Side-chain replacements in an antibody Fv designed against ribosomal protein bS18

The surface covered by the binder lay on small ribosomal subunit protein bS18 from the Parcubacteria group. It took in the N-terminal segment and nearby helices and loops, with a mixture of aromatic, aliphatic, polar and charged side chains.

Target sequence: MDCYFCQRNIKEVDFKNTEVLKNFISGLGKIRPRRKTNLCAKHQRKFATAVKRARHIGLLSTQTK

Starting Fv: VH: QVQLVQSGAEVKKPGASVKVSCKGSGYAFRNQVSHWVRQAPGQRLEWIGEIYNLFLVTKYNQKFKGRVTLTVDISASTAYMELSSLRSEDTAVYYCARSPLSRGHFLVMTIWGQGTLVTVSS VL: DVVMTQSPLSLPVTPGEPASISCRSSQSLLYNNRRNYLNWYLQKPGQSPQLLIYGASNRASGVPDRFSGSGSGTDFTLKISRVEAEDVGVYYCMQTRSAPDTFGQGTKVEIK

A model of the two together, with the target as the first chain:
């Protein structure tokens, strides 16, 4: 509910900004849980979607590493 | 004991640029918002902008848009503010501050640097 | 931009007596009918600002209980129940509800 992106009215996540997305992902390639990102459910889903899109087009590796 | 250490005072001529550093310790840098605030002599505190260290998202006070750039070096736990096209009105003490992103405390500046005096004179 | 207005701008006090500082915002700082994005900072002479109160009424860690904050929406108050010599400095309210974040003019508290 009260995440930084909500407070600052940030609605979109750029899936092409891989440096930002890498900070959202753990060393094992898993998306960091909400307790580590401090995102609301809405923005957590938007970041997860952005990672998925970036992996689909080859900008990020898949999570098995 | 958390501290922010800023780079030293600078004297600049009009038209130059200045880059102020702000180094913290601790493992939580990634989940903090780094803020920059200035105080000209005899004036109120003025928010310049912020960068969310984890997501590299910036917000700038529109008064400074086009002249200020905020960056971070996550591995060094250091935030930077660069102000270009300096004017005499930019003479101020520049502070960095950090907001840990925990439940219920977003954008609360709990930790401040010691301040960096930037003097702009011809 | 949200304009923050403090009153008074200068507050000479006698040690041991109460002090009260008013802060008014040009727009409501209340979010979701729950939280006021209003913080209070003290800048002691020659020092960086330090957090006193966040969310209008919550004392920061290590802040003595003689400091209290109240108010909601557009009108906020910081009270010092019994002023001590160490309380001198400039007090700022600050809103973080709407960027750009803005400060009040400051209230200079001095011992008279």

All structures and effects described here came from computation, and none was measured experimentally. Binder residues are marked HC (heavy chain) or LC (light chain), and unmarked residues belong to the target. Numbering is sequential along each chain. Each mutant was compared with the template, the best design up to that point.

The first mutant, combining HC F106S, LC Y31F and LC T96S, left predicted binding essentially unchanged. In CDR-H3, HC F106 had rested on C3, whereas serine only grazed D2 and Q7. LC F31 sat more closely against D2 and C6 than the tyrosine had, and LC Y37 gained a hydrogen bond to D2, which may have compensated. The starting design remained the template.

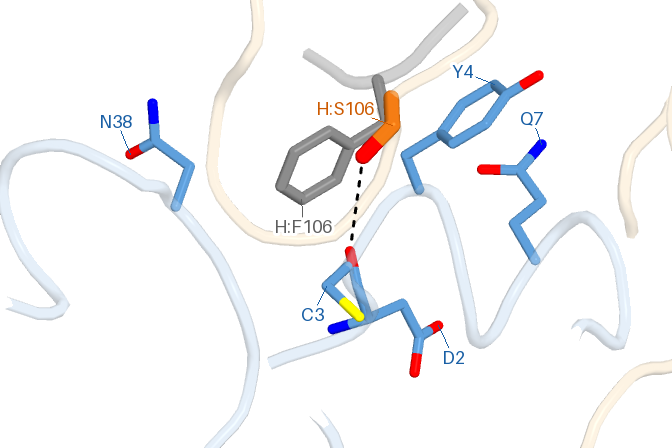
HC F106S near D2, C3, Y4, Q7 and N38, with the old side chain in gray, the new one in orange and target residues in blue. Dashes in these pictures mark polar contacts in a single prediction; the text counts only contacts that most of the models share.

HC V57F, HC L101Y, LC Y31F and LC N32R together gave a predicted gain. In CDR-H2, HC V57 had covered Y4 and F5, and the larger phenylalanine also reached I10 and V20, probably burying more hydrophobic surface. HC Y101 met N38 and LC R32 hydrogen-bonded to N9, both from positions that had lacked a stable contact, while LC F31 lay against N9. Their separate contributions were unresolved, and all four entered the template.

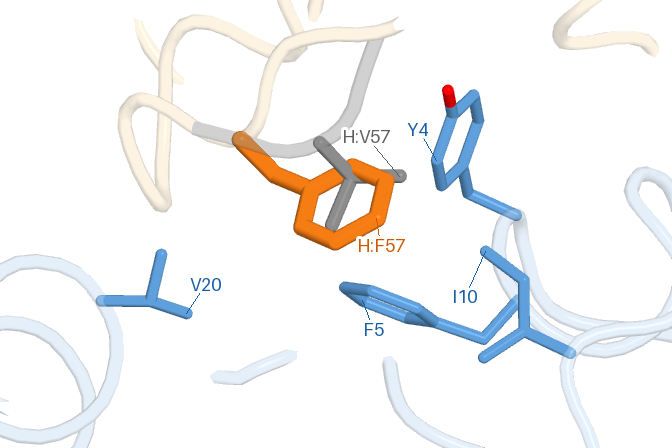
HC V57F with Y4, F5, I10 and V20.

A predicted loss followed from HC E50Q, HC Y52I and HC F57L, all in CDR-H2. HC E50 had formed a salt bridge with R8 and a hydrogen bond to Y4; neutral glutamine gave up both, though it hydrogen-bonded to R8. HC I52 no longer reached F5, HC L57 fell short of I10, and the binder shifted. Weaker charge pairing, reduced packing or both could have been responsible.

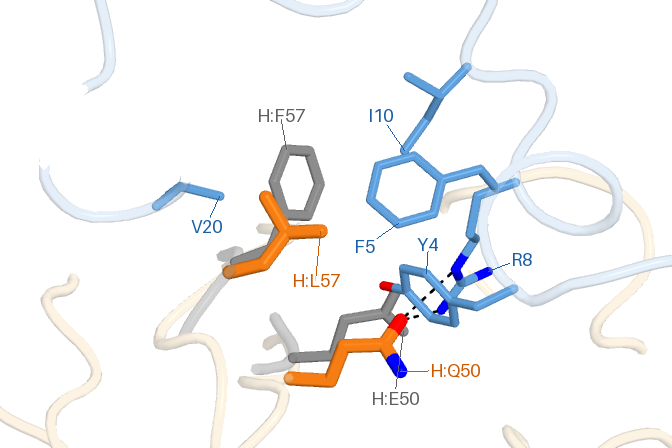
HC F57L and HC E50Q with Y4, F5, R8, I10 and V20.

The mutant carrying HC L54G, HC F106W and LC T96Y showed a predicted loss. Glycine removed the contact of HC L54 with T37. In this template HC F106 lay against C3, Y4 and Q7, but tryptophan merely brushed Q7, while LC Y96 stayed peripheral. HC F55 also withdrew from F5, V20 and L39, perhaps because the adjacent glycine loosened its loop.

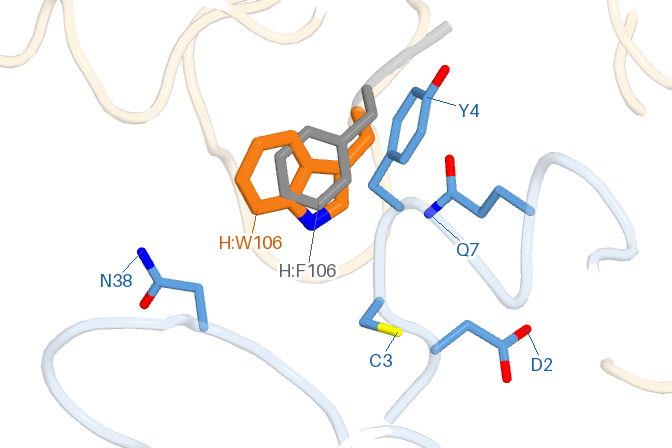
HC F106W with D2, C3, Y4, Q7 and N38.

Introducing HC F55D, HC L56D, LC Y37V and LC T96V caused a large predicted loss. HC F55 had sat among F5, V20, F24, T37, L39 and F47, and LC Y37 against Q7. The mutant could not be placed reliably on the target, so its contacts were unknown. Bringing carboxylates to a mostly nonpolar patch was a plausible cause, since they are costly to strip of water.

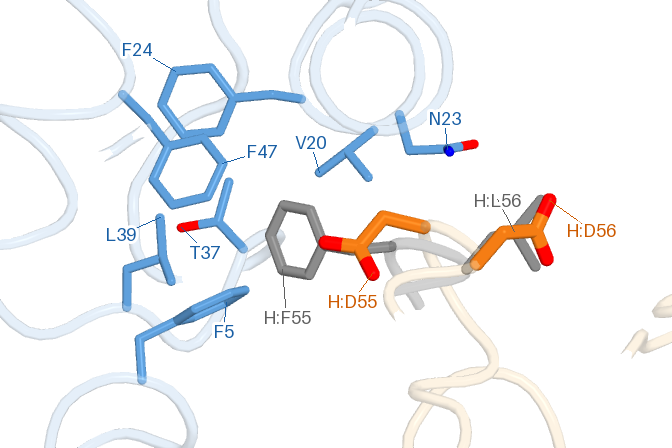
HC F55D and HC L56D, superimposed on the template's pose, with F5, V20, N23, F24, T37, L39 and F47.

The single replacement HC N31M, in CDR-H1, produced a predicted gain. Asparagine had hydrogen-bonded to N38; methionine lay against that residue instead, and HC Y52 supplied a hydrogen bond to it. The interface thus appeared to add packing while N38 kept a polar partner. HC M31 was carried forward.

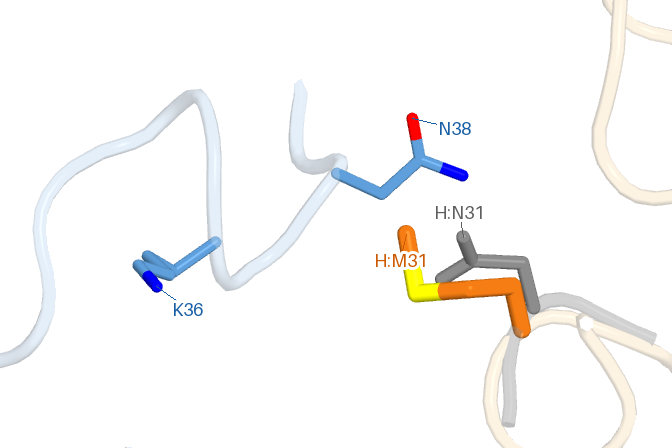
HC N31M with K36 and N38.

With HC R30E, HC F55E, HC K59L and HC Y101F, the result was a large predicted loss. Glutamate at HC 55 kept the backbone hydrogen bond to N23 but none of the ring's packing, and LC R32 lost a salt bridge it had by then formed with D2. Contacts at HC 59 and HC 101 changed little. Removing HC R30 from beside the target's like-charged R32 might have eased repulsion, but any such benefit was outweighed.

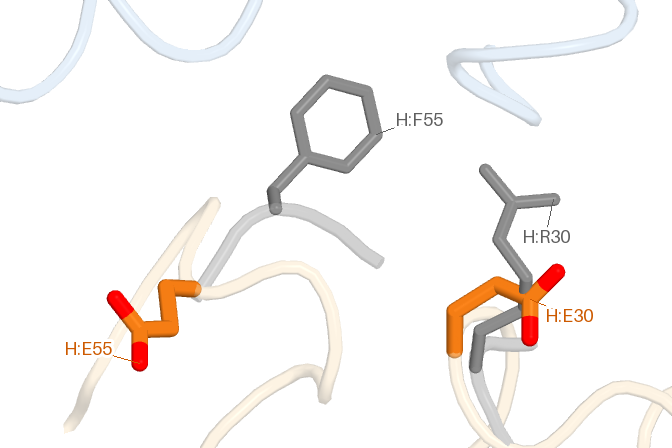
HC F55E and HC R30E, with the template superimposed on the mutant's pose and no target residue near enough to draw.

Combining HC Y52L, HC L54F and LC T96S yielded a predicted gain. HC L52 preserved contact with Y4 and F5 without the tyrosine's hydrogen bond to N38. HC F54 lay against N23 and R32, whereas leucine had touched T37, and LC S96 remained marginal. HC Y101 now met Y4, hydrogen-bonded to the T37 backbone and bonded to N38 through its own backbone. This rearrangement may have outweighed the contacts that lapsed, including HC M31 with N38 and HC F55 with F5. The mutant became the template.

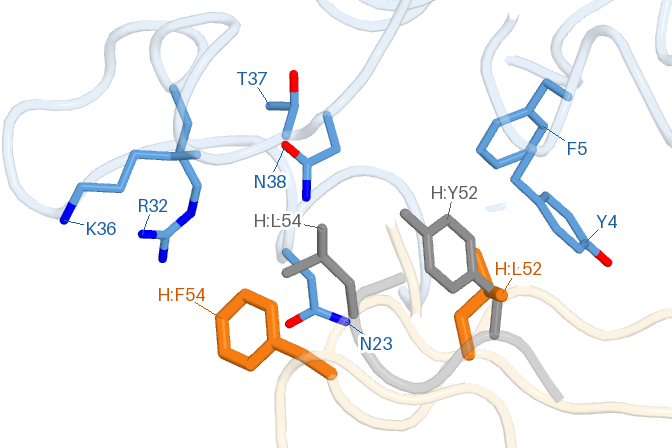
HC Y52L and HC L54F with Y4, F5, N23, R32, K36, T37 and N38.

On its own, HC Y101G in CDR-H3 led to a predicted loss. The backbone hydrogen bond to N38 survived, but the packing against Y4 and N38 and the bond to the T37 backbone disappeared. New contacts elsewhere, such as HC V33 with Y4, apparently could not make up for the ring and its hydroxyl.

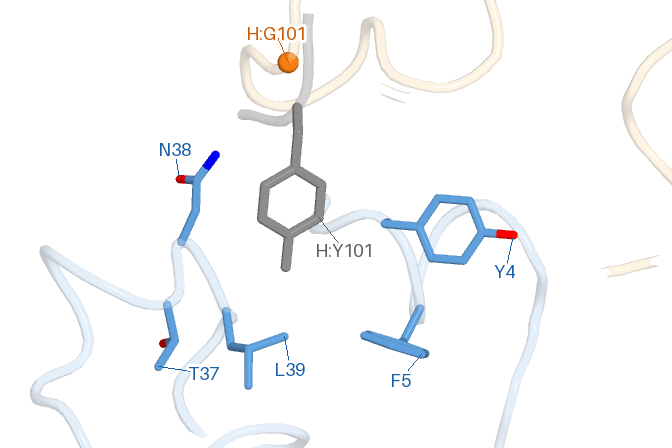
HC Y101G with Y4, F5, T37, N38 and L39.

HC F55N alone brought a large predicted loss. Asparagine still touched N23 and F24 but lost T37 and the backbone hydrogen bond to N23, and neighbouring HC F54 moved from N23 and R32 to F24. This suggested that a small polar group was a poor substitute for the ring even when uncharged.

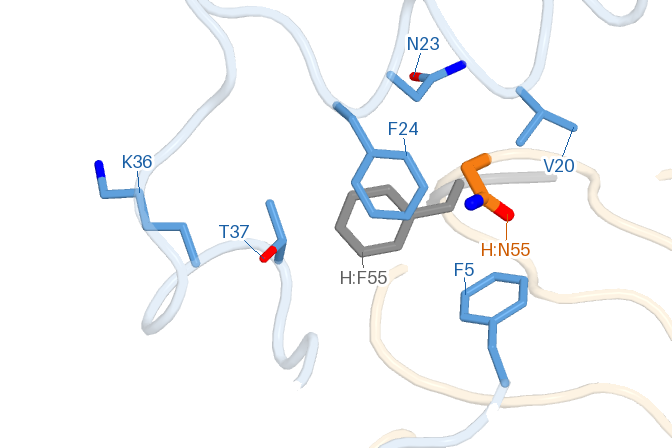
HC F55N with F5, V20, N23, F24, K36 and T37.

For HC F57T, the predicted loss was large. Phenylalanine had spanned Y4, F5, I10 and V20, whereas threonine only skimmed F5 and V20. Nearby, HC F54 left N23 and R32, and HC F55 lost its backbone hydrogen bond. The ring therefore seemed both to cover a hydrophobic patch and to help position CDR-H2.

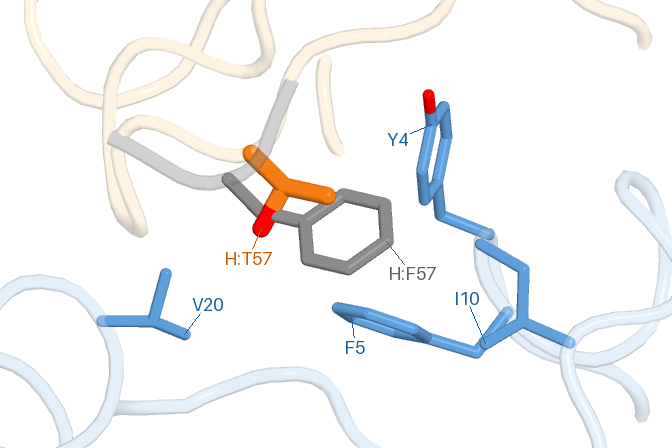
HC F57T with Y4, F5, I10 and V20.

In CDR-L3, LC A99W resulted in a predicted loss. Alanine and tryptophan both lay against R8, so the contacts did not explain the difference.

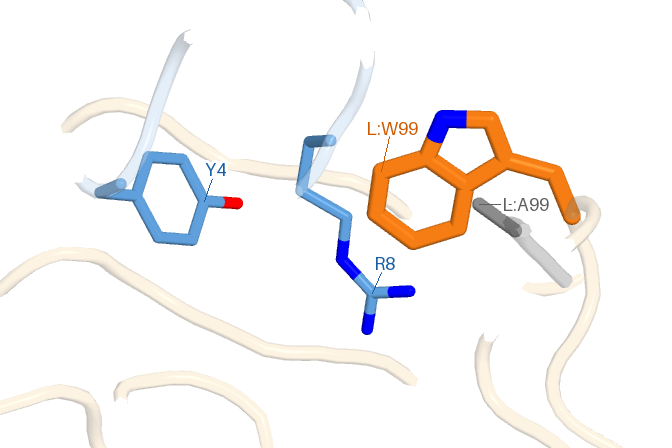
LC A99W with Y4 and R8.

A mutant with HC F55V, HC R103H, HC G104L and HC H105N incurred a large predicted loss. HC V55 retained N23 and F24 but not T37. HC R103 had stretched across M1, D2, C3 and N38, of which histidine kept only M1, while adding a backbone hydrogen bond to Q7. The main-chain bond between HC G104 and D2 vanished, as did the faint contact of HC H105 with Q7. The cost could not be apportioned between CDR-H2 and CDR-H3.

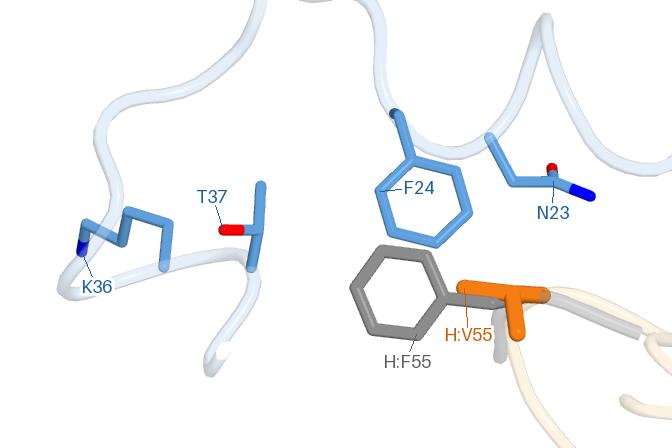
HC F55V with N23, F24, K36 and T37.

LC S96R was predicted to be about neutral. Serine had been at the fringe of Q7 and R8, and arginine placed a positive charge near R8 without evident penalty, consistent with a loosely engaged position. The template kept serine.

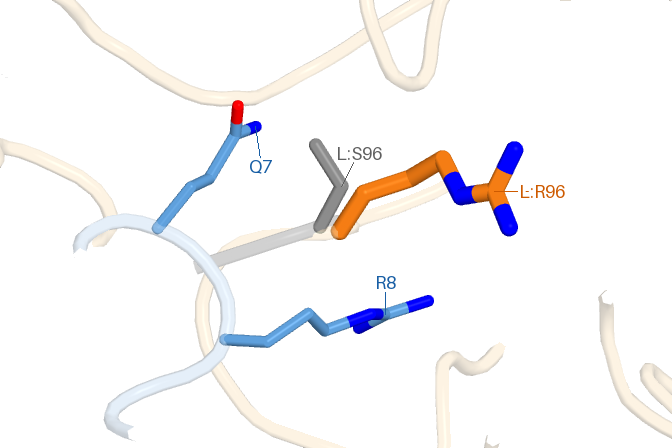
LC S96R with Q7 and R8.

The combination of HC L52W, HC F55E, LC R32L and LC S96Q gave a large predicted loss. No dependable model of the complex emerged, leaving the new contacts unknown. In the template, HC L52 had covered Y4 and F5, HC F55 had met N23, F24 and T37, and LC R32 had paired with D2. The outcome matched those of the other HC F55 mutants, although the accompanying replacements may have contributed.

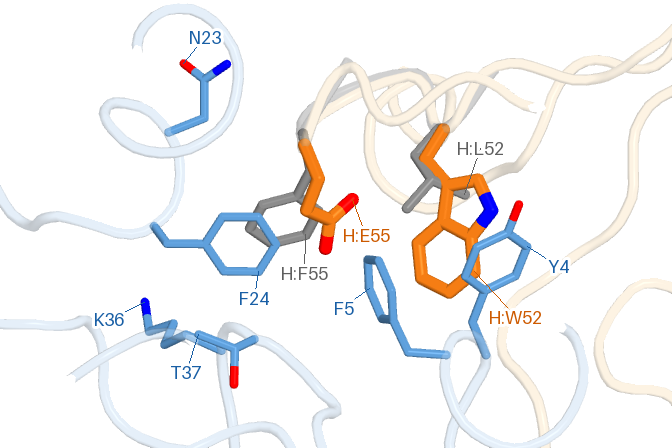
HC F55E and HC L52W, superimposed on the template's pose, with Y4, F5, N23, F24, K36 and T37.

The best design overall carried HC N31M, HC Y52L, HC L54F, HC V57F, HC L101Y, LC Y31F, LC N32R and LC T96S. It showed a large predicted gain over the starting Fv, and its interface was modelled with confidence.

Final Fv: VH: QVQLVQSGAEVKKPGASVKVSCKGSGYAFRMQVSHWVRQAPGQRLEWIGEILNFFLFTKYNQKFKGRVTLTVDISASTAYMELSSLRSEDTAVYYCARSPYSRGHFLVMTIWGQGTLVTVSS VL: DVVMTQSPLSLPVTPGEPASISCRSSQSLLFRNRRNYLNWYLQKPGQSPQLLIYGASNRASGVPDRFSGSGSGTDFTLKISRVEAEDVGVYYCMQSRSAPDTFGQGTKVEIK

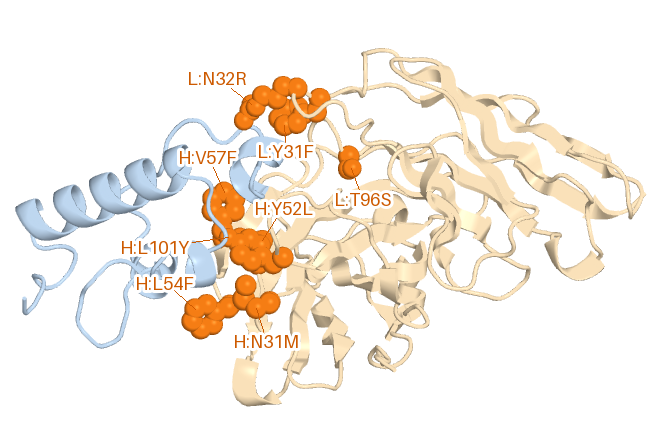
The whole final complex, with the target in pale blue, the binder in pale orange and side chains that differ from the start as orange spheres.

Taken together, the predictions favored aromatic side chains at the core of the interface: phenylalanine at HC 55 against N23, F24 and T37, phenylalanine at HC 57 across Y4, F5, I10 and V20, and tyrosine at HC 101 beside Y4, T37 and N38. Single replacements supported each of these, as well as methionine at HC 31. Support for leucine at HC 52, phenylalanine at HC 54, and HC R103 and HC G104 along the target's N terminus came only from combinations. Around this core, the favored design paired opposite charges, with HC E50 and LC D101 facing R8 and LC R32 facing D2, although none of these pairs was tested alone. LC 96 appeared comparatively tolerant. The predictions argued against shrinking HC 57 or HC 101, placing tryptophan at LC 99 and, most consistently, exchanging the ring at HC 55 for an acidic, polar or small side chain.